Mutations in a nanobody designed against a Streptomyces acyl carrier protein

The target is an acyl carrier protein from an unclassified Streptomyces.

Target sequence: MTDAKEQGVLEVLAELAAAATDGEVKPAELLSRPEVPLQALGVGSLGKLRLVDAVEAYFDVLLDLDGEDDVLESLATVAAYLDGRAGGAR

Starting nanobody, numbered sequentially along the chain: EVQLVESGGGLVQTGDSLRLSCAASGSSARLGVMAWFRQAPGKQRELVARVNRFGNTKYADFAKVRFTISRDTAKQTVYLQMSSLRPEDTAVYYCAVKALFGEYWGQGTQVTVSS

Folding the sequences together gives this model.
């Protein structure tokens, strides 16, 4: 069940989210609390928009931001969304 | 810093197959997309195929039938299997990767397909 892809995904997302705040939030802080809302950790609306762009470019995916769930609520939420699309490849 | 080592190019005849490999190294690299591009003399560099870290692939129209991209994530290596090669496939083939913060390119490997 646990695989290295999921671990590496959260680490990548933490780096991308931190960069989206121009370094105001550190990757370690984000990575240690993946289920805490990103906004509570300092990733506001502008940071979330930048994070969308970064995630779509790095993973070569399109995020569905019009769905019922907030894909960008937390790092864990983004990671679960990406895992669902990766799992769908089988 | 990511370093890319390409191999597998060469001179072949029409109808032959060839497998290109590109190994990425650089201890801190987290690679998202790995891709092959090609550039024929006097032409613009063009995408051949790309693959993300989940294995999802996208191909240029000319490549969909005859070429297959794949990657080995554990080895950080991307491959391009080319079959039914034609003279118009003659080009320098470039490996490219998107790392966490930056894009990196290999030096290119020549593929020459004779009639």
């Amino acid at each position: 069940m646990t695989d290295a892809k999921e671990q590496g995904v959260l680490e990548v997302l933490a780096e991308l989210a931190a960069a989206a705040t121009d370094g105001e939030v550190k990757p370690a802080e984000l990575l240690s609390r993946p289920e805490v809302p990103l906004q509570a950790l300092g990733v506001g609306s502008l940071g979330k928009l930048r994070l969308v762009d970064a995630v779509e470019a790095y993973f070569d995916v399109l995020l569905d931001l019009d769905g019922e769930d907030d894909v960008l609520e937390s790092l864990a939420t983004v990671a679960a969304y990406l895992d669902g699309r990766a799992g769908g490849a089988r | 810093e990511v370093q890319l080592v390409e191999s597998g190019g060469g001179l072949v005849q029409t109808g032959d197959s060839l497998r290109l490999s590109c190994a990425a190294s650089g201890s801190s690299a987290r690679l998202g997309v790995m891709a092959w591009f090609r550039q024929a003399p006097g032409k613009q560099r063009e995408l051949v195929a790309r693959v993300n870290r989940f294995g999802n692939t996208k191909y240029a129209d000319f490549a969909k039938v005859r070429f297959t991209i794949s990657r080995d994530t554990a080895k950080q290596t991307v491959y391009l299997q080319m079959s039914s090669l034609r003279p118009e496939d003659t080009a320098v083939y470039y490996c490219a990767v998107k790392a966490l913060f930056g894009e990196y390119w290999g030096q290119g490997t020549q593929v020459t397909v004779s009639s």

All structures and binding effects described here come from computation rather than measurement.

1. The first mutant has isoleucine in place of the nanobody's Val33 (CDR1), glycine in place of Ala99 and proline in place of Gly102 (both CDR3). In the parent, Val33 rests against target Asp60, Ala99 grazes target Tyr58, and Gly102 makes no lasting contact. Predicted affinity is far lower, and the parent is kept. No reliable binding pose emerges. Changes to glycine and proline may reshape CDR3, but the loss cannot be assigned to any one mutation.

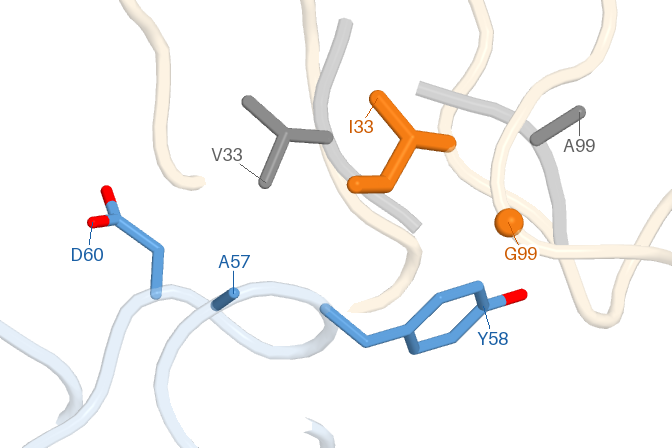
Isoleucine for Val33 and glycine for Ala99 near target Ala57, Tyr58 and Asp60, with old side chains gray, new ones orange and target residues blue. Each close-up shows one of several predicted models, with close polar atoms joined by dashes; some don't hold up in repeat predictions, and the text doesn't count them.

2. Proline goes in place of CDR3 residue Leu100, which lies against target Glu15, Leu16 and Tyr58. This mutant comes out far behind in the prediction and is dropped. It cannot be placed on the target with confidence. Proline probably lacks the reach to cover this largely nonpolar patch, and its ring may also distort the loop.

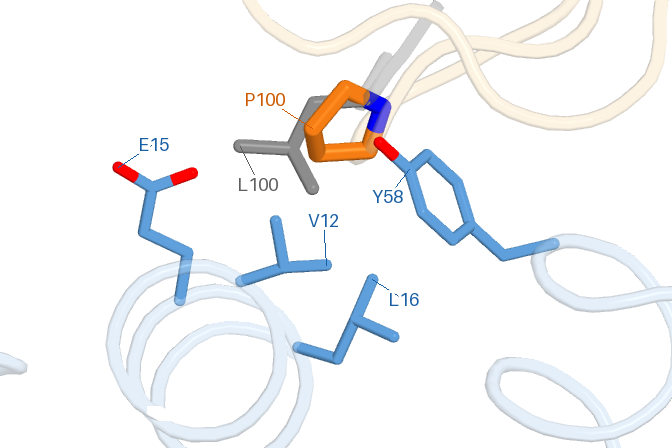
Proline for Leu100, with target Val12, Glu15, Leu16 and Tyr58.

3. Arginine is put in place of the nanobody's Lys58, a CDR2 residue that forms a salt bridge with target Asp60. Predicted affinity is about the same, so the parent stays. Arginine keeps the salt bridge, and nanobody Asn56 picks up a contact with target Ala89. Either positive side chain appears to serve here.

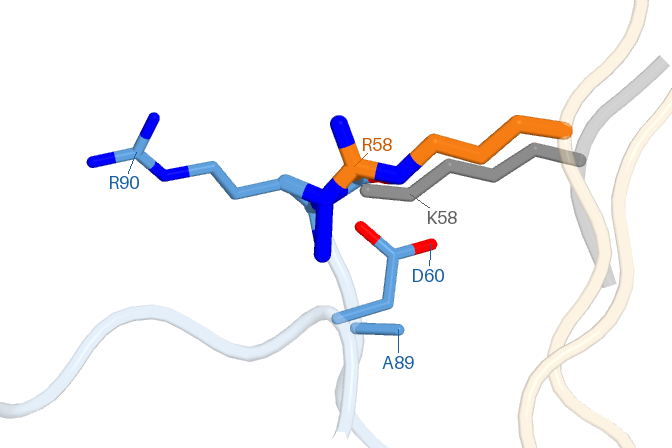
Arginine for nanobody Lys58, with target Asp60, Ala89 and Arg90.

4. This mutant carries proline in place of Gly32, a CDR1 residue in faint contact with target Tyr58. It falls far behind the parent in the prediction and is not retained. The model finds no dependable pose. So light a contact does not explain the loss, but the loop may need glycine's small size or its freedom to adopt unusual backbone angles.

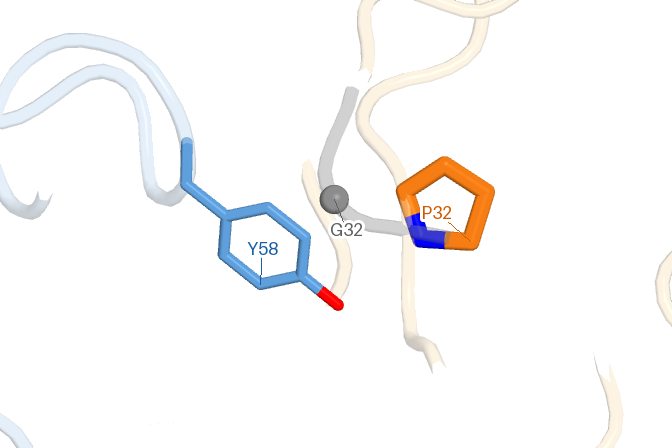
Proline for Gly32, overlaid on the parent's pose beside target Tyr58.

5. Methionine in place of Arg30 (CDR1) is combined with lysine in place of Arg50 (CDR2) and tryptophan in place of Ala99. In the parent, Arg30 forms a salt bridge with target Glu11 and a backbone hydrogen bond to target Tyr58. Arg50 lies against target Asp60 and pairs with its charge, while Ala99 only brushes Tyr58. Predicted affinity is much lower, and the parent stands. The complex is too uncertain to show new contacts. A lost charge, an altered salt bridge and added bulk could each contribute.

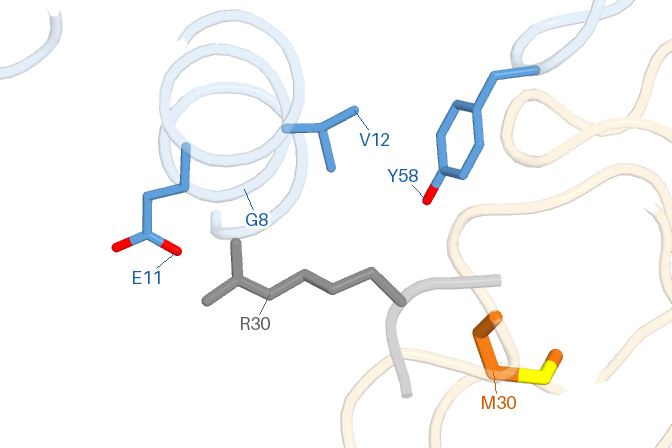
Methionine for Arg30, overlaid on the parent's pose with target Gly8, Glu11, Val12 and Tyr58.

6. The nanobody receives tyrosine in place of Arg53, a CDR2 residue that hydrogen-bonds to target Tyr58 and leans on target Phe59. The mutant comes out ahead in the prediction and becomes the parent. Tyr53 gives up the hydrogen bond but packs against target Lys5, Val9, Tyr58 and Phe59, while nanobody Phe54 loses contact with Val9. This mostly hydrophobic surface probably suits an uncharged side chain better than arginine, whose charge is costly to bury.

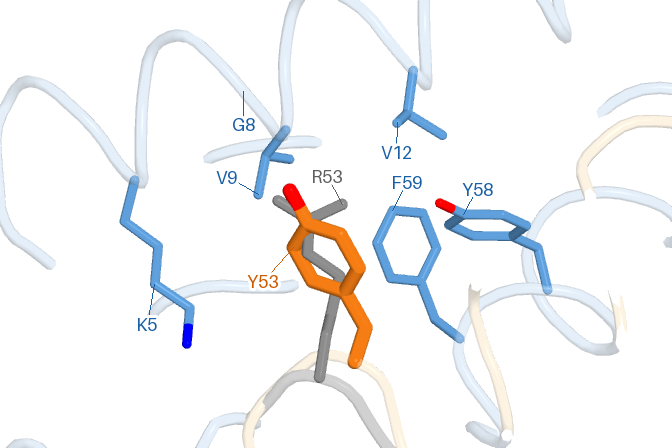
Tyrosine for Arg53, with target Lys5, Gly8, Val9, Val12, Tyr58 and Phe59.

7. Methionine is tested in place of CDR2 residue Phe54, which now touches target Met1, Phe59 and Ala86. Predicted affinity is lower, so phenylalanine stays. Met54 reaches target Lys5 and Ala86 but not Met1 or Phe59. Nanobody Tyr53 also loses target Lys5, and Leu100 loses target Val12. A flexible chain seems a poor substitute for a flat aromatic ring against Phe59.

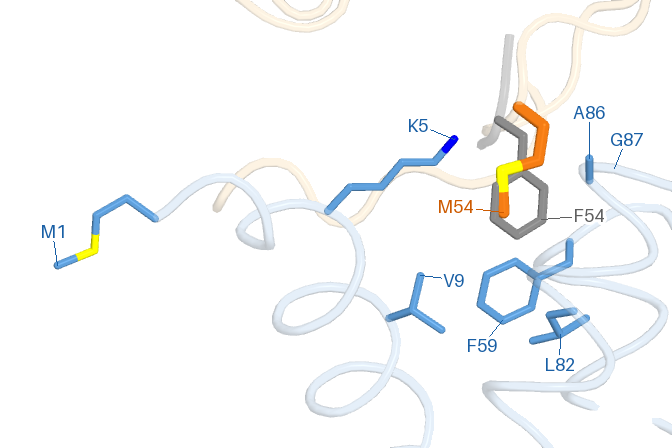
Methionine for Phe54, with target Met1, Lys5, Val9, Phe59, Leu82, Ala86 and Gly87.

8. Tyrosine stands in place of Asn56, a CDR2 residue that just reaches target Arg85 and Ala86. The prediction puts mutant and parent about level, and the parent is retained. Tyr56 lies against target Ala86 and Gly87 and hydrogen-bonds to the Gly87 backbone, while nanobody Tyr53 loses target Lys5. Contacts with the target's glycine-rich tail may be worth little because that segment is probably mobile.

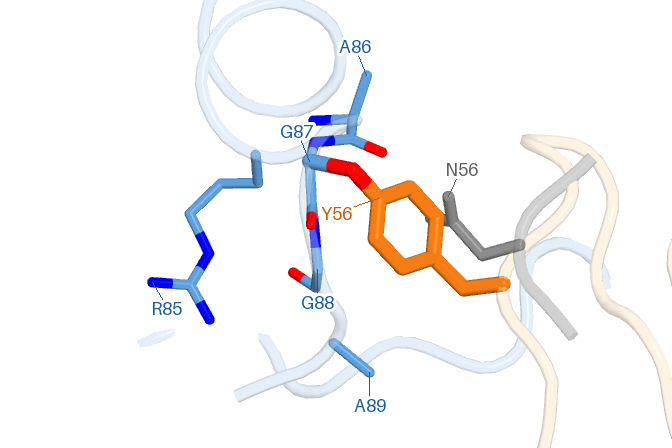
Tyrosine for Asn56, with target Arg85, Ala86, Gly87, Gly88 and Ala89.

9. Here tryptophan is in place of the nanobody's Gly32, which skims target Tyr58. The mutant comes out far behind in the prediction and is discarded. As with proline, no credible pose is found. Two very different replacements give the same result, suggesting that this site has little room or requires a glycine backbone conformation.

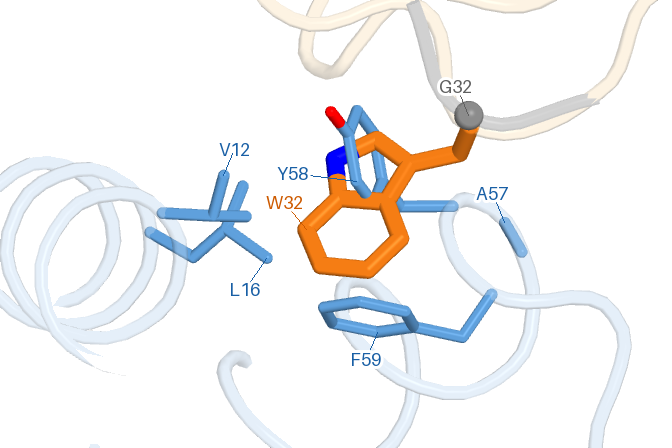
Tryptophan for Gly32, overlaid on the parent's pose with target Val12, Leu16, Ala57, Tyr58 and Phe59.

10. Serine is introduced in place of nanobody Asn56, at the fringe of target Arg85 and Ala86. Predicted affinity is essentially unchanged, as is the choice of parent. Ser56 makes no persistent contact with the target. Since larger and smaller side chains fare alike, this position appears to contribute little.

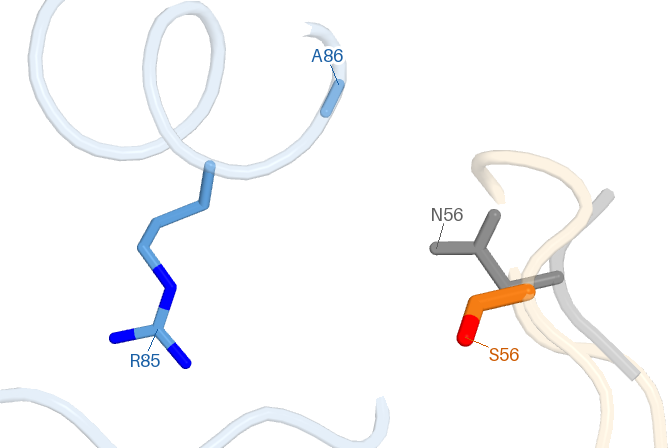
Serine for Asn56, with target Arg85 and Ala86.

11. The mutation is tryptophan in place of Val33, the CDR1 residue resting on target Asp60. Predicted affinity is higher, and this mutant becomes the parent. Trp33 keeps that contact, hydrogen-bonds to the backbone of target Ala57 and forms a main-chain hydrogen bond with target Tyr58. Nanobody Lys98 also gains a contact with Tyr58. The indole NH probably finds a free carbonyl at the end of the target helix, an interaction that valine's side chain cannot make.

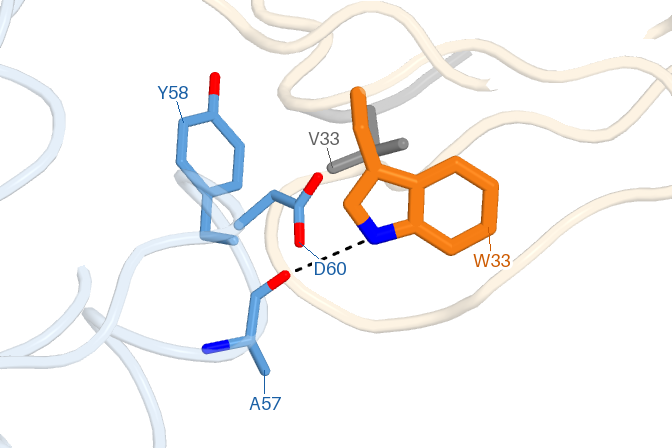
Tryptophan for Val33, with target Ala57, Tyr58 and Asp60.

12. Tyrosine goes in place of the nanobody's new Trp33, which engages target Ala57, Tyr58 and Asp60. In the prediction this mutant comes out behind, and tryptophan is kept. Tyr33 preserves the main-chain bond with Tyr58 and the packing against Asp60, but loses the hydrogen bond to Ala57. An aromatic ring alone thus seems insufficient, and the placement of the indole's donor probably matters.

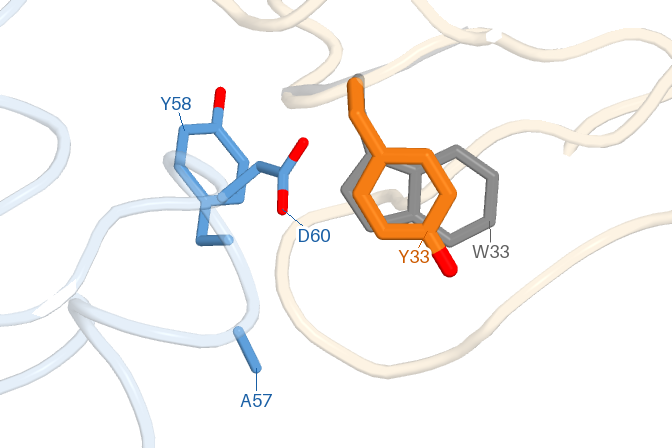
Tyrosine for Trp33, with target Ala57, Tyr58 and Asp60.

13. This mutant has valine in place of Gly32, histidine in place of Arg50 and tyrosine in place of Leu100. In the parent, Gly32 lightly touches target Tyr58, Arg50 forms its salt bridge with target Asp60, and Leu100 covers target Val12, Glu15, Leu16 and Tyr58. Predicted affinity is far lower, leaving the parent in place. No trustworthy pose results. Replacing Gly32 could be enough, given the single mutants there, so little can be concluded about the other mutations.

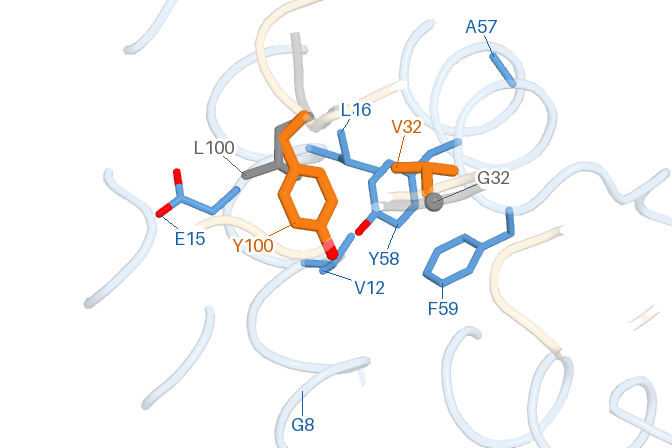
Tyrosine for Leu100 and valine for Gly32, overlaid on the parent's pose with target Gly8, Val12, Glu15, Leu16, Ala57, Tyr58 and Phe59.

14. Lysine is put in place of nanobody Arg30, which touches target Glu11 and Val12, pairs with the Glu11 charge and bonds to target Tyr58 through its backbone. Neither design pulls ahead in the prediction, and arginine stays. Lys30 retains the salt bridge, the Val12 contact and the backbone bond, and nanobody Leu31 adds its own backbone bond to Tyr58. A long, positively charged side chain of either kind appears adequate.

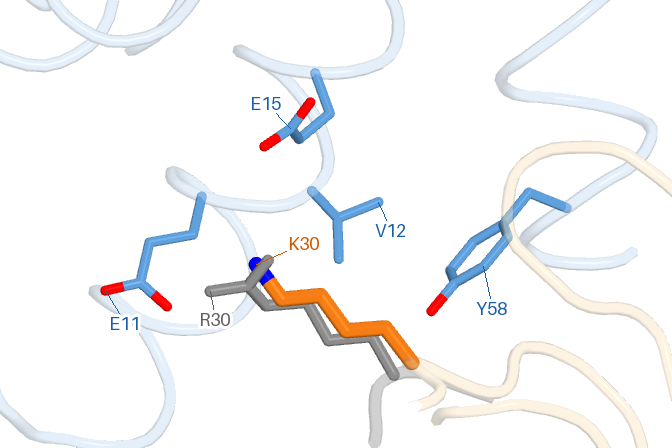
Lysine for Arg30, with target Glu11, Val12, Glu15 and Tyr58.

15. The mutant carries valine in place of nanobody Tyr53, which in this parent lies against target Val9, Tyr58 and Phe59. Predicted affinity is about equal, and tyrosine is retained. Val53 contacts only Phe59. Nanobody Leu31 gains a backbone hydrogen bond to target Tyr58, while nanobody Asn52 loses its packing against target Asp60. The earlier gain at position 53 may therefore owe more to exchanging arginine for an uncharged, hydrophobic residue than to the ring's wider reach.

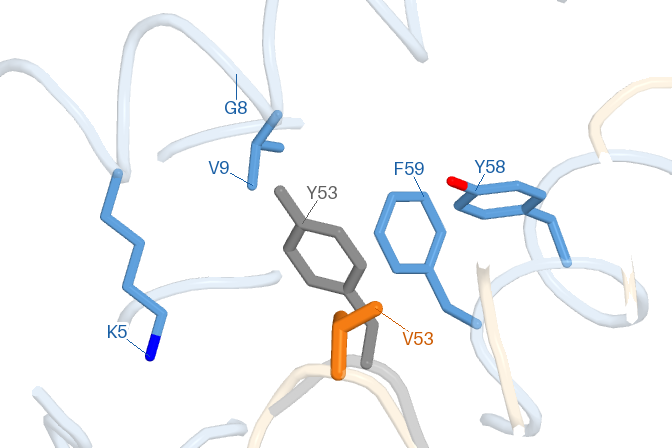
Valine for Tyr53, with target Lys5, Gly8, Val9, Tyr58 and Phe59.

16. Proline in place of Gly32 accompanies glutamine in place of Arg50 and leucine in place of Lys98 (CDR3). The parent's Gly32 grazes target Tyr58, its Arg50 pairs with target Asp60, and its Lys98 lies along target Ala57 and Tyr58. The combination comes out far behind in the prediction and is set aside. Its pose is unresolved. Pro32 alone caused a large loss in an earlier parent, so the effects of removing the positive charges remain unknown.

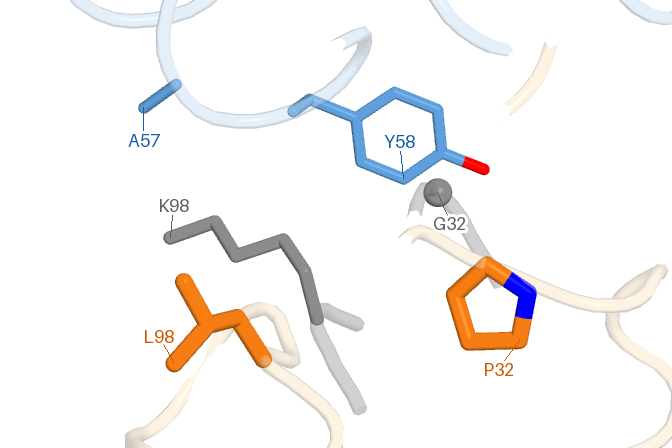
Leucine for Lys98 and proline for Gly32, overlaid on the parent's pose with target Ala57 and Tyr58.

17. The nanobody receives proline in place of Ala29 and isoleucine in place of Leu31, both in CDR1, with arginine in place of Lys98. Ala29 has no stable target contact, Leu31 brushes target Tyr58, and Lys98 rests on target Ala57 and Tyr58. Predicted affinity is higher, and all three mutations are kept. Pro29 makes no steady contact either, and Arg98 touches the same residues as lysine. Ile31 forms a backbone hydrogen bond to Tyr58, while nanobody Arg30 loses its own. These contacts do not explain the gain. A stiffer CDR1 is one possibility, but no mutation can be credited individually.

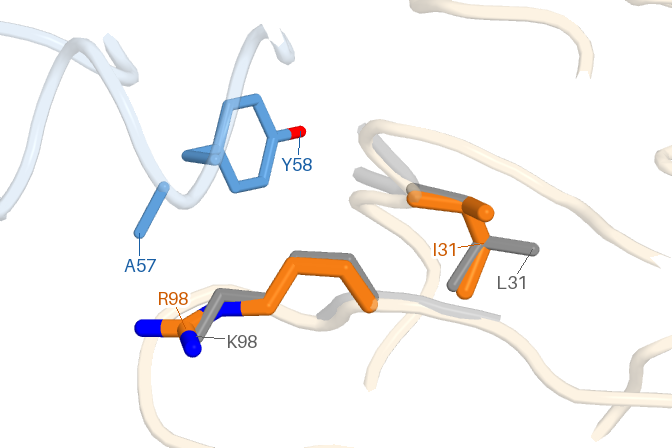
Arginine for Lys98 and isoleucine for Leu31, with target Ala57 and Tyr58.

Mutant 17 is the best design overall, differing from the start by Pro29, Ile31, Trp33, Tyr53 and Arg98. Its predicted affinity is far higher than that of the starting nanobody, although the modelled interface is only moderately certain.

Final sequence: EVQLVESGGGLVQTGDSLRLSCAASGSSPRIGWMAWFRQAPGKQRELVARVNYFGNTKYADFAKVRFTISRDTAKQTVYLQMSSLRPEDTAVYYCAVRALFGEYWGQGTQVTVSS

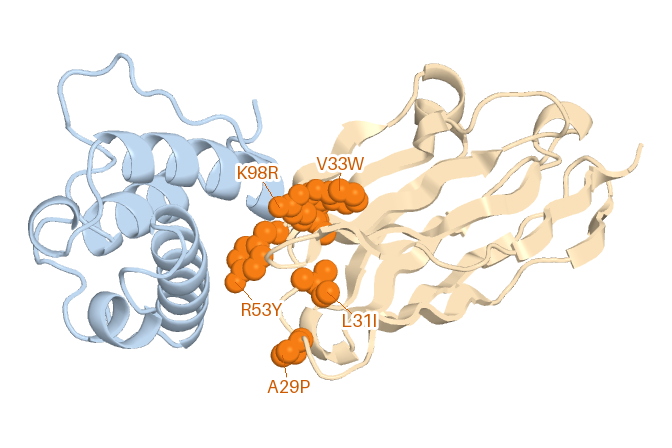
The whole final complex, with the target pale blue, the nanobody pale orange and side chains that differ from the start as orange spheres.

The predictions favor a binder centered on target Ala57 to Asp60, where a helix ends in a loop. Nanobody position 33 does best with tryptophan, which bonds to the target backbone there, supported by Ile31, Asn52 and Arg98. Hydrophobic side chains suit the flanking surfaces: tyrosine or valine at nanobody position 53 and phenylalanine at 54 against target Phe59, Leu100 over target Val12, Leu16 and Tyr58, and Phe101 against target Ala19, though Phe101 is never varied. Positive side chains complement the target's acids, with arginine or lysine at nanobody position 30 facing Glu11 and Arg50 facing Asp60. The case for Arg50 rests on its contacts, since it is never mutated alone.

The predictions disfavor replacing nanobody Gly32, placing proline at 100, methionine at 54 or tyrosine at 33, and keeping arginine at 53. Extra contacts from position 56 to the target's tail bring no predicted benefit.